Target, an endonuclease from Synergistaceae (possibly a single domain): MIAGIDPGRWKTGVAFAEGGGELLFSAIVPSEKAEVLVSAFKSGEWGALDRWGLEGEIKNIAGLTAEKIYVGGGTSSKEFTKNFPLEYITVDEYGTTLAARKIYWRLHRPRGIMKLIPTSLRTPPRNVDDLAAYAIILKACAD

Starting design, a 66-residue minibinder: SSPAERRAREKGRLLYEIMKRIRLLRSGKVSEKEAERLKQEILQLTYPLGKLELADEAAAEAAANQ

Computed backbone of the complex, before any changes:
Amino acid sequence: MIAGIDPGRWKTGVAFAEGGGELLFSAIVPSEKAEVLVSAFKSGEWGALDRWGLEGEIKNIAGLTAEKIYVGGGTSSKEFTKNFPLEYITVDEYGTTLAARKIYWRLHRPRGIMKLIPTSLRTPPRNVDDLAAYAIILKACAD
Amino acid sequence: SSPAERRAREKGRLLYEIMKRIRLLRSGKVSEKEAERLKQEILQLTYPLGKLELADEAAAEAAANQ
């Protein structure tokens, strides 16, 4: 499977996709708990991430290995990757914030009166750092 | 009033404020600075509206499981 990571000052997004780009599981991990995320990557034991799960199901990644790992190249990337023990590829995260908003509304199709509001003017009702990590995967795989 | 009725009223208020600002944007009569301000105000209004939509979905799911 493919993993994407969006390191941030306060929140770290993580997403896992199958080779065709389908989202399997996503989470937002508090950046102060980044060692839990690093430990999961080292062991291939993903269960500790379930408490922060947002999209998909943790069972979808059970027993799978992250064969490709993409990390967004932002300000917080250096701090995260300093202690990351696995091979990874840095991806320019330009446009991934907007892509994350679009992905949210694709996964959570607006209903009723929300349909009247253009996607670019609709704020998702939750943080979407996990979907920014997924957008990093999609950007990397489009090359 | 019930929680559902209170949510419905607040959704109506938020929608009114959002659509008023969208009409101003579409009018072509605002400066670029005013347009950016209106967009930010709309983004701020759509967040609580989305929260209320999620609350209604949760209530409907709970009722369906009765």

The target site combines helical residues (Arg101, Trp105, Ile113, Met114, Leu116, Ser120, Leu121) with loop residues (Arg111, Ile117, Pro118 and Arg122 through Arg126). Throughout, residues numbered above 100 are the target's and the rest are the binder's.

At the start, the binder's first helix places Lys11 and Leu15 against Ile113, and Ile18 against Ile117. Its second helix runs past Leu121, Thr123, Pro125 and Met114. Each candidate applies one or more swaps to the running best and is compared with it. All structures and binding effects here are predictions, and none has been measured.

## Candidate 1

The Leu43Gln, Gly50Ala, Glu53Phe variant shows reduced predicted binding. On the second helix, Gln43 keeps leucine's contacts with target Leu121 and Thr123 and adds a hydrogen bond to the Ser120 backbone. Ala50 reaches Trp105 and Pro125, while Phe53 lies against Met114 as glutamate did. Leu49 loses Ile113, but the contacts offer no clear cause for the decline. The starting design remains the running best.

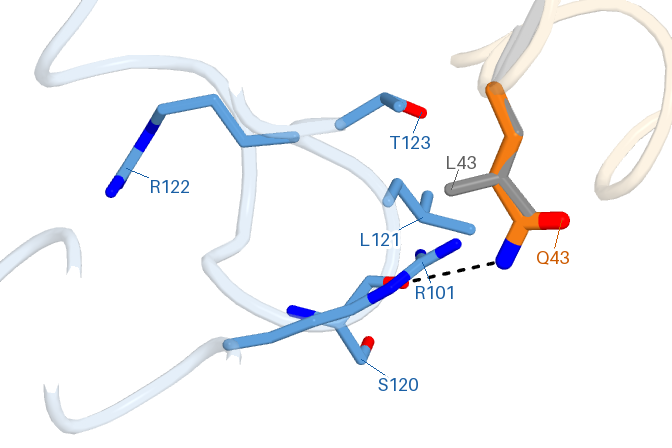
Leu43Gln near target Ser120, Leu121 and Thr123, with the old side chain gray, the new one orange and target residues blue. These views use one predicted model apiece and draw its polar contacts as dashes; the text goes by what most predictions agree on, which may be fewer bonds.

## Candidate 2

Computed for Lys39Thr: much weaker binding. The binder's Lys39 rests against target Leu121, whereas the variant has no dependable placement on the target. Lysine's long hydrocarbon stem may provide a reach that short, branched threonine lacks. Lys39 stays.

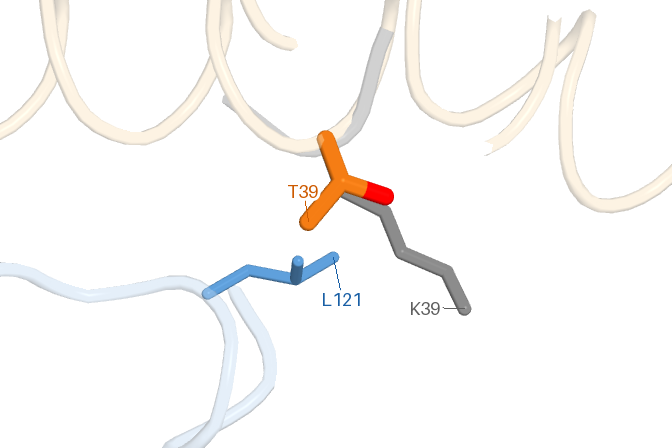
Lys39Thr beside target Leu121, overlaid on the earlier design's pose.

## Candidate 3

For Thr46Trp, the model expects binding to fall sharply. Thr46 sits centrally, touching target Ile117 and Arg122 and hydrogen bonding to the Leu121 backbone and to Thr123. With tryptophan, the complex cannot be modelled confidently. The indole is probably too large for this enclosed position, and the swap is dropped.

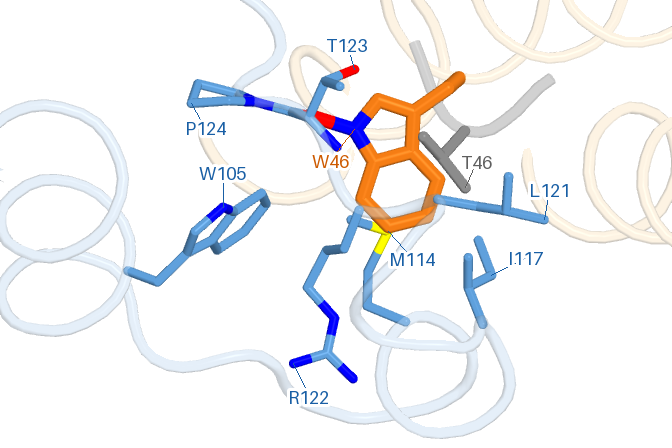
Thr46Trp among target Ile117, Leu121, Arg122 and Thr123.

## Candidate 4

Introducing Leu15Gln, Leu25Gln and Leu43Ile is predicted to lower binding. On the first helix, Gln15 still meets target Ile113, and position 25 still only grazes Leu121. Ile43 keeps Leu121, but positions 43 and 46 each lose a backbone hydrogen bond with Thr123. Those losses may outweigh new contacts from Ile18 and Met19 around Ile113. None of the swaps is kept.

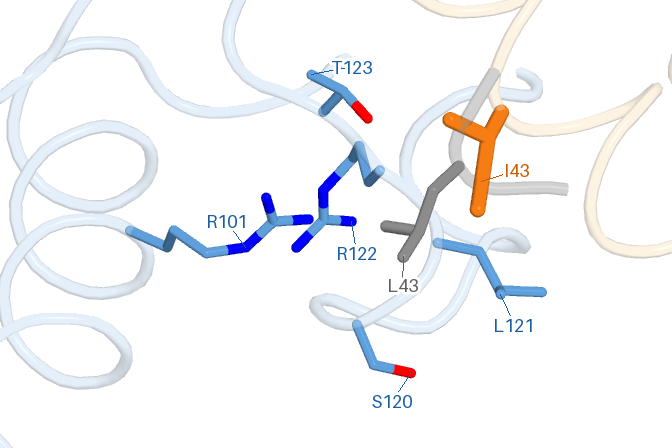
Leu43Ile near target Leu121 and Thr123.

## Candidate 5

The Leu15Phe, Gly50Ala, Lys51Arg variant shows improved predicted binding. Phe15 spans target Ile113 and Leu116, where leucine reached only Ile113. Ala50 settles against Pro125, which glycine merely brushed, and Arg51 retains lysine's contact with that proline while hydrogen bonding to its backbone. Each change is plausibly helpful, and alanine also favors a helix, but their shares cannot be separated. All three enter the running best.

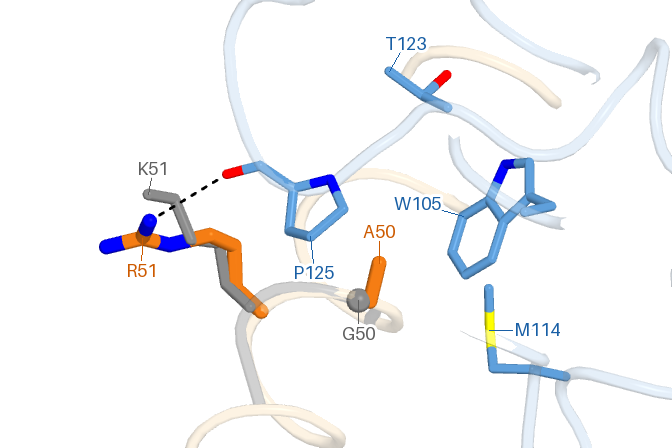
Gly50Ala and Lys51Arg near target Trp105 and Pro125.

## Candidate 6

Computed for Ile22Glu: far weaker binding. Ile22, on the first helix, has only glancing contact with target Pro118 and Leu121, yet the variant yields no reliable complex. A carboxylate may be costly beside these nonpolar residues, or may disturb the binder's own packing. Ile22 is retained.

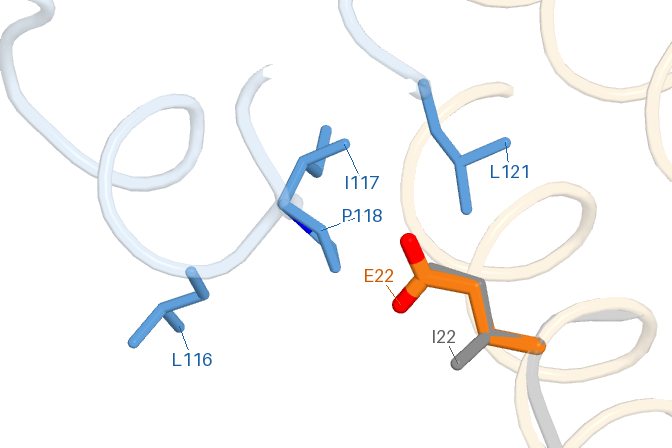
Ile22Glu near target Pro118 and Leu121, overlaid on the earlier design's pose.

## Candidate 7

For Glu53Phe, the model expects binding to rise. Glutamate touched only target Met114, while phenylalanine covers Ile113 as well, although Leu49 gives up its own Ile113 contact. An aromatic ring likely suits this hydrophobic pair better than an acid does. The swap, which was part of the unsuccessful candidate 1, is isolated here and joins the running best.

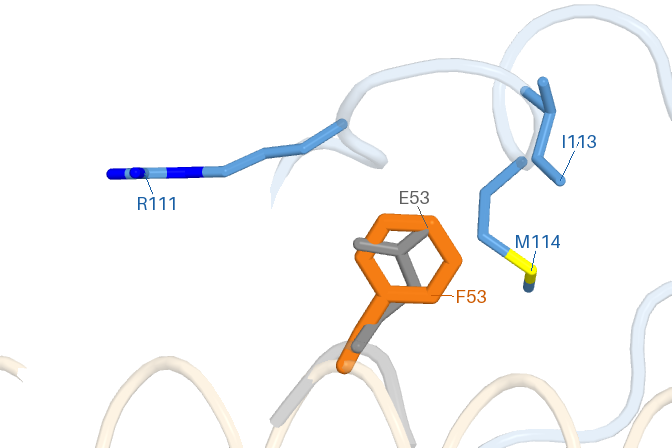
Glu53Phe beside target Arg111, Ile113 and Met114.

## Candidate 8

Introducing Phe15Arg is expected to lower binding severely. The ring that covered target Ile113 and Leu116 is gone, and the binder's placement becomes uncertain. Neutral glutamine still made contact here in candidate 4, so placing a charge against this hydrophobic patch may be the particular difficulty. Phe15 stays.

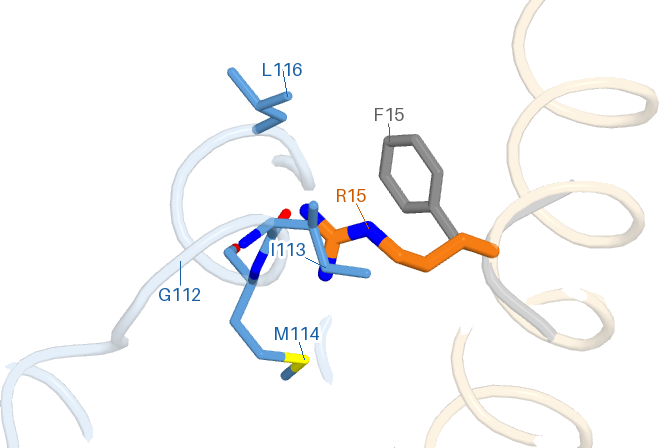
Phe15Arg near target Ile113 and Leu116, overlaid on the earlier design's pose.

## Candidate 9

The Thr46Val variant shows greatly reduced predicted binding, with no trustworthy docked structure. Valine has nearly threonine's shape but lacks the hydroxyl that can hydrogen bond with target Leu121 and Thr123. In this sequence context, losing those bonds appears to go uncompensated. The running best keeps Thr46.

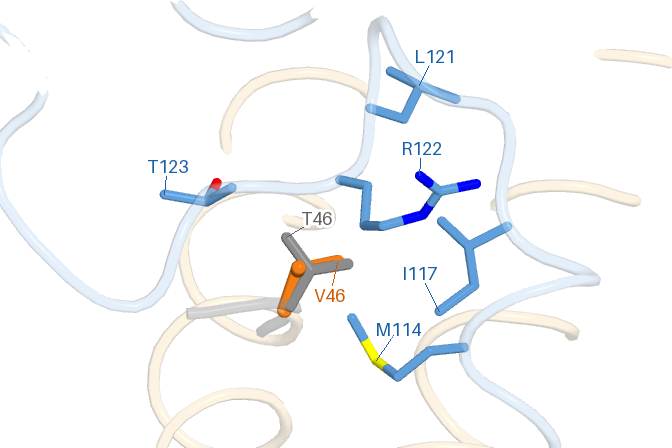
Thr46Val among target Ile117, Leu121 and Thr123, overlaid on the earlier design's pose.

## Candidate 10

Computed for Gln44Glu: essentially unaltered binding. Neither side chain at this second-helix position makes a lasting target contact, which probably explains why the added charge matters little. Elsewhere, Ala50 gains target Trp105 without evident benefit. The swap is not carried forward.

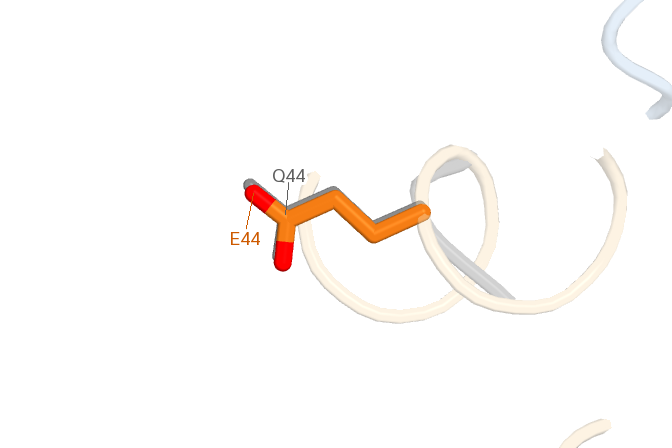
Gln44Glu, with no target residue close enough to be drawn.

## Candidate 11

For Ile22Leu, Leu43Phe and Leu49Lys together, the model expects binding to fall steeply. Previously, Ile22 skimmed target Pro118 and Leu121, Leu43 lay against Leu121, and Leu49 touched Met114. No convincing complex emerges afterward. Altered branching, a bulky ring or a charge beside methionine could each be responsible, and all three swaps are discarded.

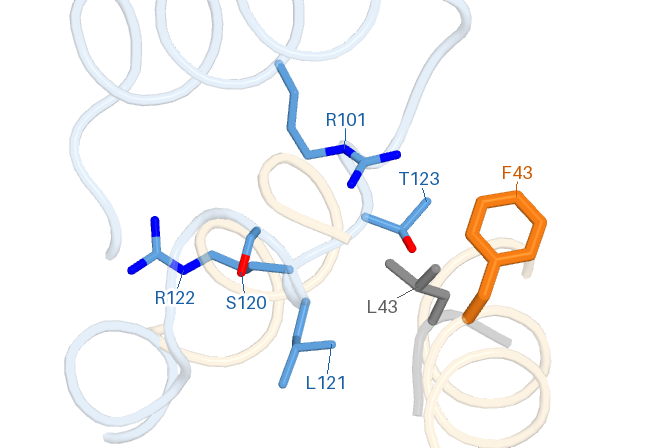
Leu43Phe near target Leu121 and Thr123, overlaid on the earlier design's pose.

## Candidate 12

Introducing Glu41Val, Leu43Gln and Thr46Val is predicted to raise binding. Gln43 preserves leucine's Leu121 contact and backbone hydrogen bond to Thr123, and its amide adds a bond to target Arg101. Val46 gives up threonine's hydrogen bonds but nestles against Ile117, Arg122 and Thr123, while Ile22 now presses on Leu121. Position 41 makes no steady target contact before or after.

Thr46Val alone fared badly, so its effect evidently depends on the accompanying swaps. The Arg101 bond, absent when Gln43 appeared in candidate 1, may compensate, though an indirect effect of Val41 cannot be excluded. All three pass into the running best.

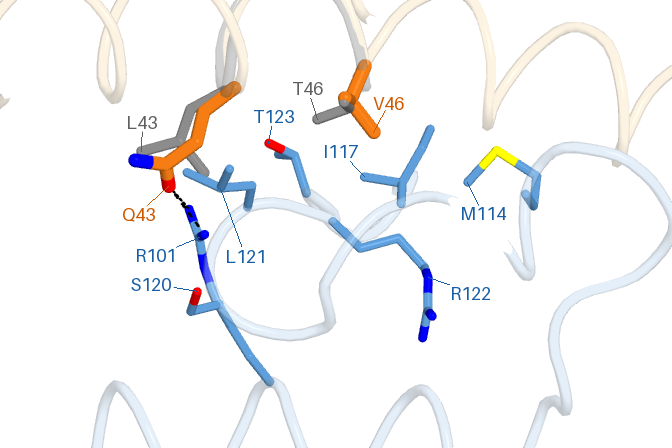
Thr46Val and Leu43Gln near target Arg101, Ile117, Leu121 and Thr123.

## Candidate 13

The Phe15Leu, Gln43Leu, Arg51Pro variant shows drastically reduced predicted binding and cannot be placed with confidence. It removes the ring that reached target Leu116, the amide bonded to Arg101 and the arginine bonded to the Pro125 backbone. Proline may also distort the second helix. The causes cannot be disentangled, and the running best stands.

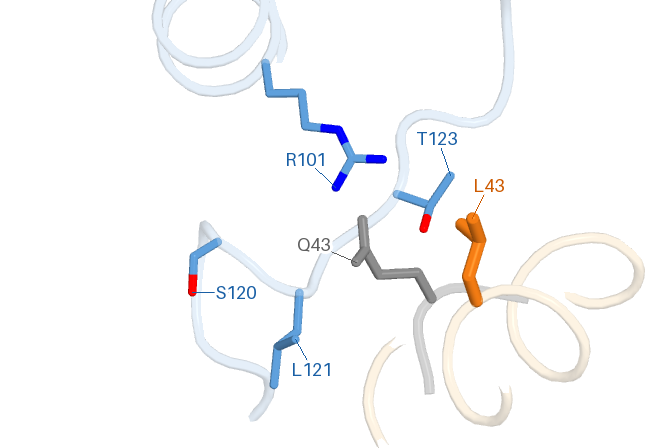
Gln43Leu near target Arg101 and Leu121, overlaid on the earlier design's pose.

## Candidate 14

Computed for Ile42Met: much weaker binding. Ile42, on the second helix, fits against target Leu121, but the methionine variant has no well-defined bound arrangement. Both side chains are hydrophobic, so the difference probably lies in shape, methionine being longer, unbranched and more flexible. Ile42 remains.

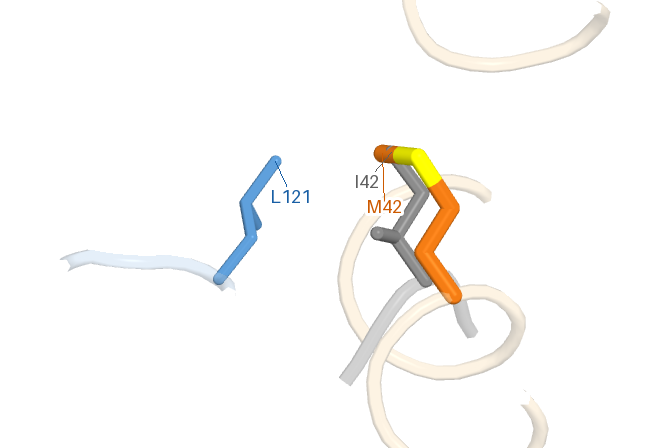
Ile42Met beside target Leu121.

## Candidate 15

For Lys39Glu, Val46Ile and Tyr47His, the model expects a large fall in binding, and the docking becomes unreliable. The swaps reverse the charge beside target Leu121, add bulk against Ile117, Arg122 and Thr123, and shrink the ring lying on Thr123 and Pro125. Any of these could impair the fit. None is adopted.

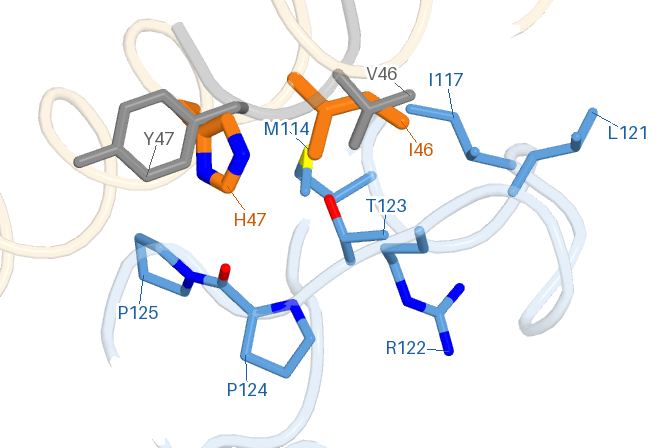
Val46Ile and Tyr47His near target Ile117, Thr123 and Pro125.

## Candidate 16

Introducing Val46Tyr is expected to lower binding greatly. Valine fits between target Ile117, Arg122 and Thr123, whereas tyrosine leaves the complex unresolved. Together with the tryptophan result, this suggests that the position has no room for an aromatic ring. Val46 stays.

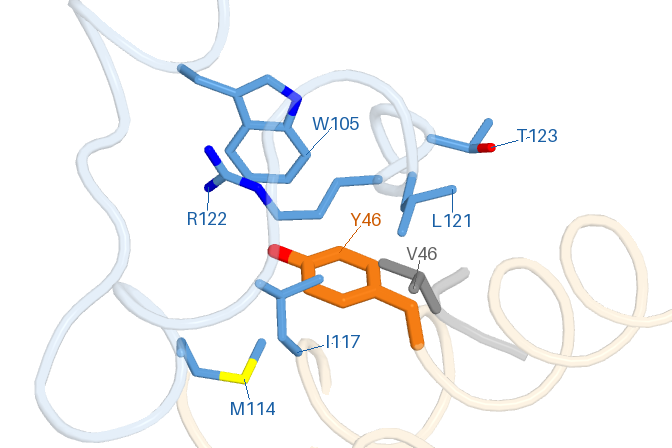
Val46Tyr among target Ile117, Arg122 and Thr123.

## Candidate 17

The Tyr47Trp, Leu49Tyr, Arg51Tyr variant shows far lower predicted binding, without a credible bound structure. In the running best, Tyr47 covers target Thr123 and Pro125, Leu49 touches Ile113 and Met114, and Arg51 bonds to the Pro125 backbone. The new rings may crowd this stretch of helix, and arginine's bond is forfeited, but no single swap can be blamed. All are dropped.

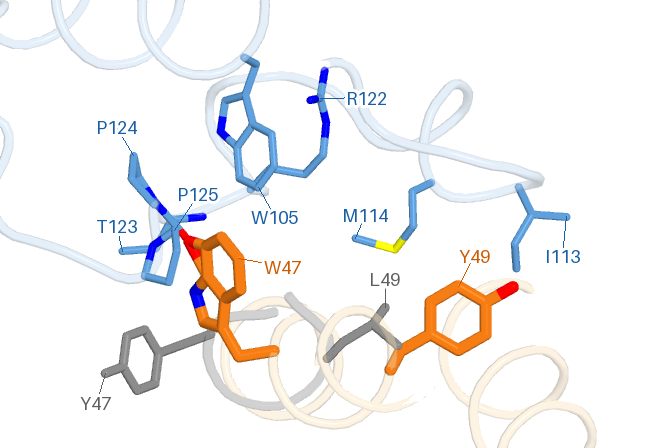
Tyr47Trp and Leu49Tyr near target Ile113, Met114, Thr123 and Pro125.

## Candidate 18

Computed for Ile18Leu: markedly weaker binding, with the binder's position left in doubt. Ile18 projects from the first helix onto target Ile117. Leucine has the same size and differs in where it branches, so the fit may be sensitive to shape, although one contact hardly explains so large an effect. Ile18 is kept.

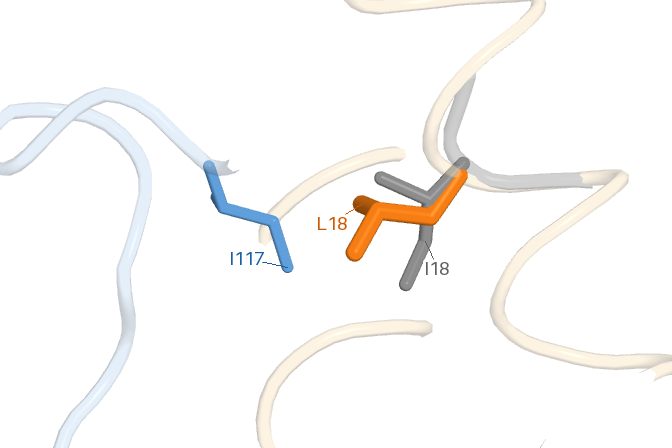
Ile18Leu beside target Ile117, overlaid on the earlier design's pose.

## Candidate 19

For Phe15Gln, Ile18Leu and Phe53Met, the model expects binding to fall heavily, and no firm placement is found. The swaps remove one ring from target Ile113 and Leu116 and another from Arg111, Ile113 and Met114, while reshaping the Ile117 contact. Ile18Leu alone was already very damaging, so the cost of losing the rings is unknown. The running best is unchanged.

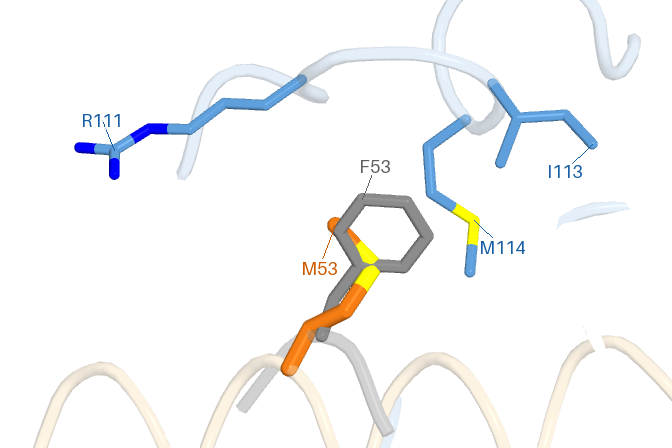
Phe53Met beside target Arg111, Ile113 and Met114.

## The resulting design

The best design overall is candidate 12, which carries Leu15Phe, Glu41Val, Leu43Gln, Thr46Val, Gly50Ala, Lys51Arg and Glu53Phe. Its interface is confidently modelled, and its predicted binding is far better than that of the starting design.

Final sequence: SSPAERRAREKGRLFYEIMKRIRLLRSGKVSEKEAERLKQVIQQLVYPLARLFLADEAAAEAAANQ

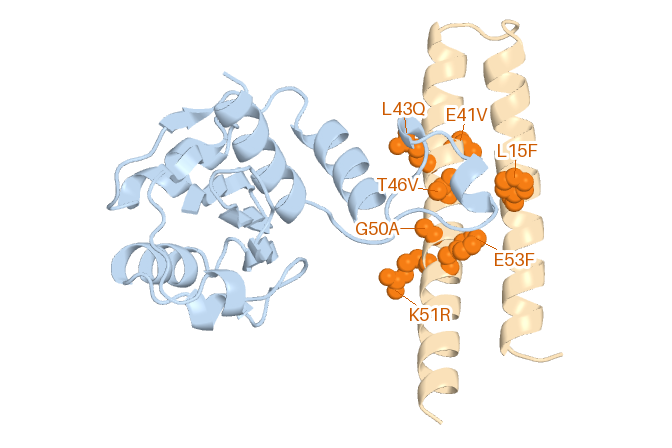
The final complex, with the target pale blue, the binder pale orange and side chains that differ from the start as orange spheres.

The predictions favor hydrophobic cover for the target's Ile113, Met114 and Leu116, supplied by phenylalanines at binder positions 15 and 53 with Leu49 alongside. Around target Ile117 and Leu121, they favor particular shapes: isoleucine at 18, 22 and 42, and the long stem of Lys39. Along target Thr123 and Pro125, the favored design uses Tyr47, a small Ala50, Leu54 and an Arg51 that bonds to the target backbone.

At the center, position 46 appears to need a small, branched side chain. Threonine serves with its hydrogen bonds, while valine is favored only in the company of Val41 and a Gln43 that reaches target Arg101.

The predictions argue against aromatic rings at 46, charged swaps at 15 and 22, and threonine at 39. They also caution against seemingly conservative swaps at 18 and 42, where hydrophobicity alone does not preserve the modelled fit.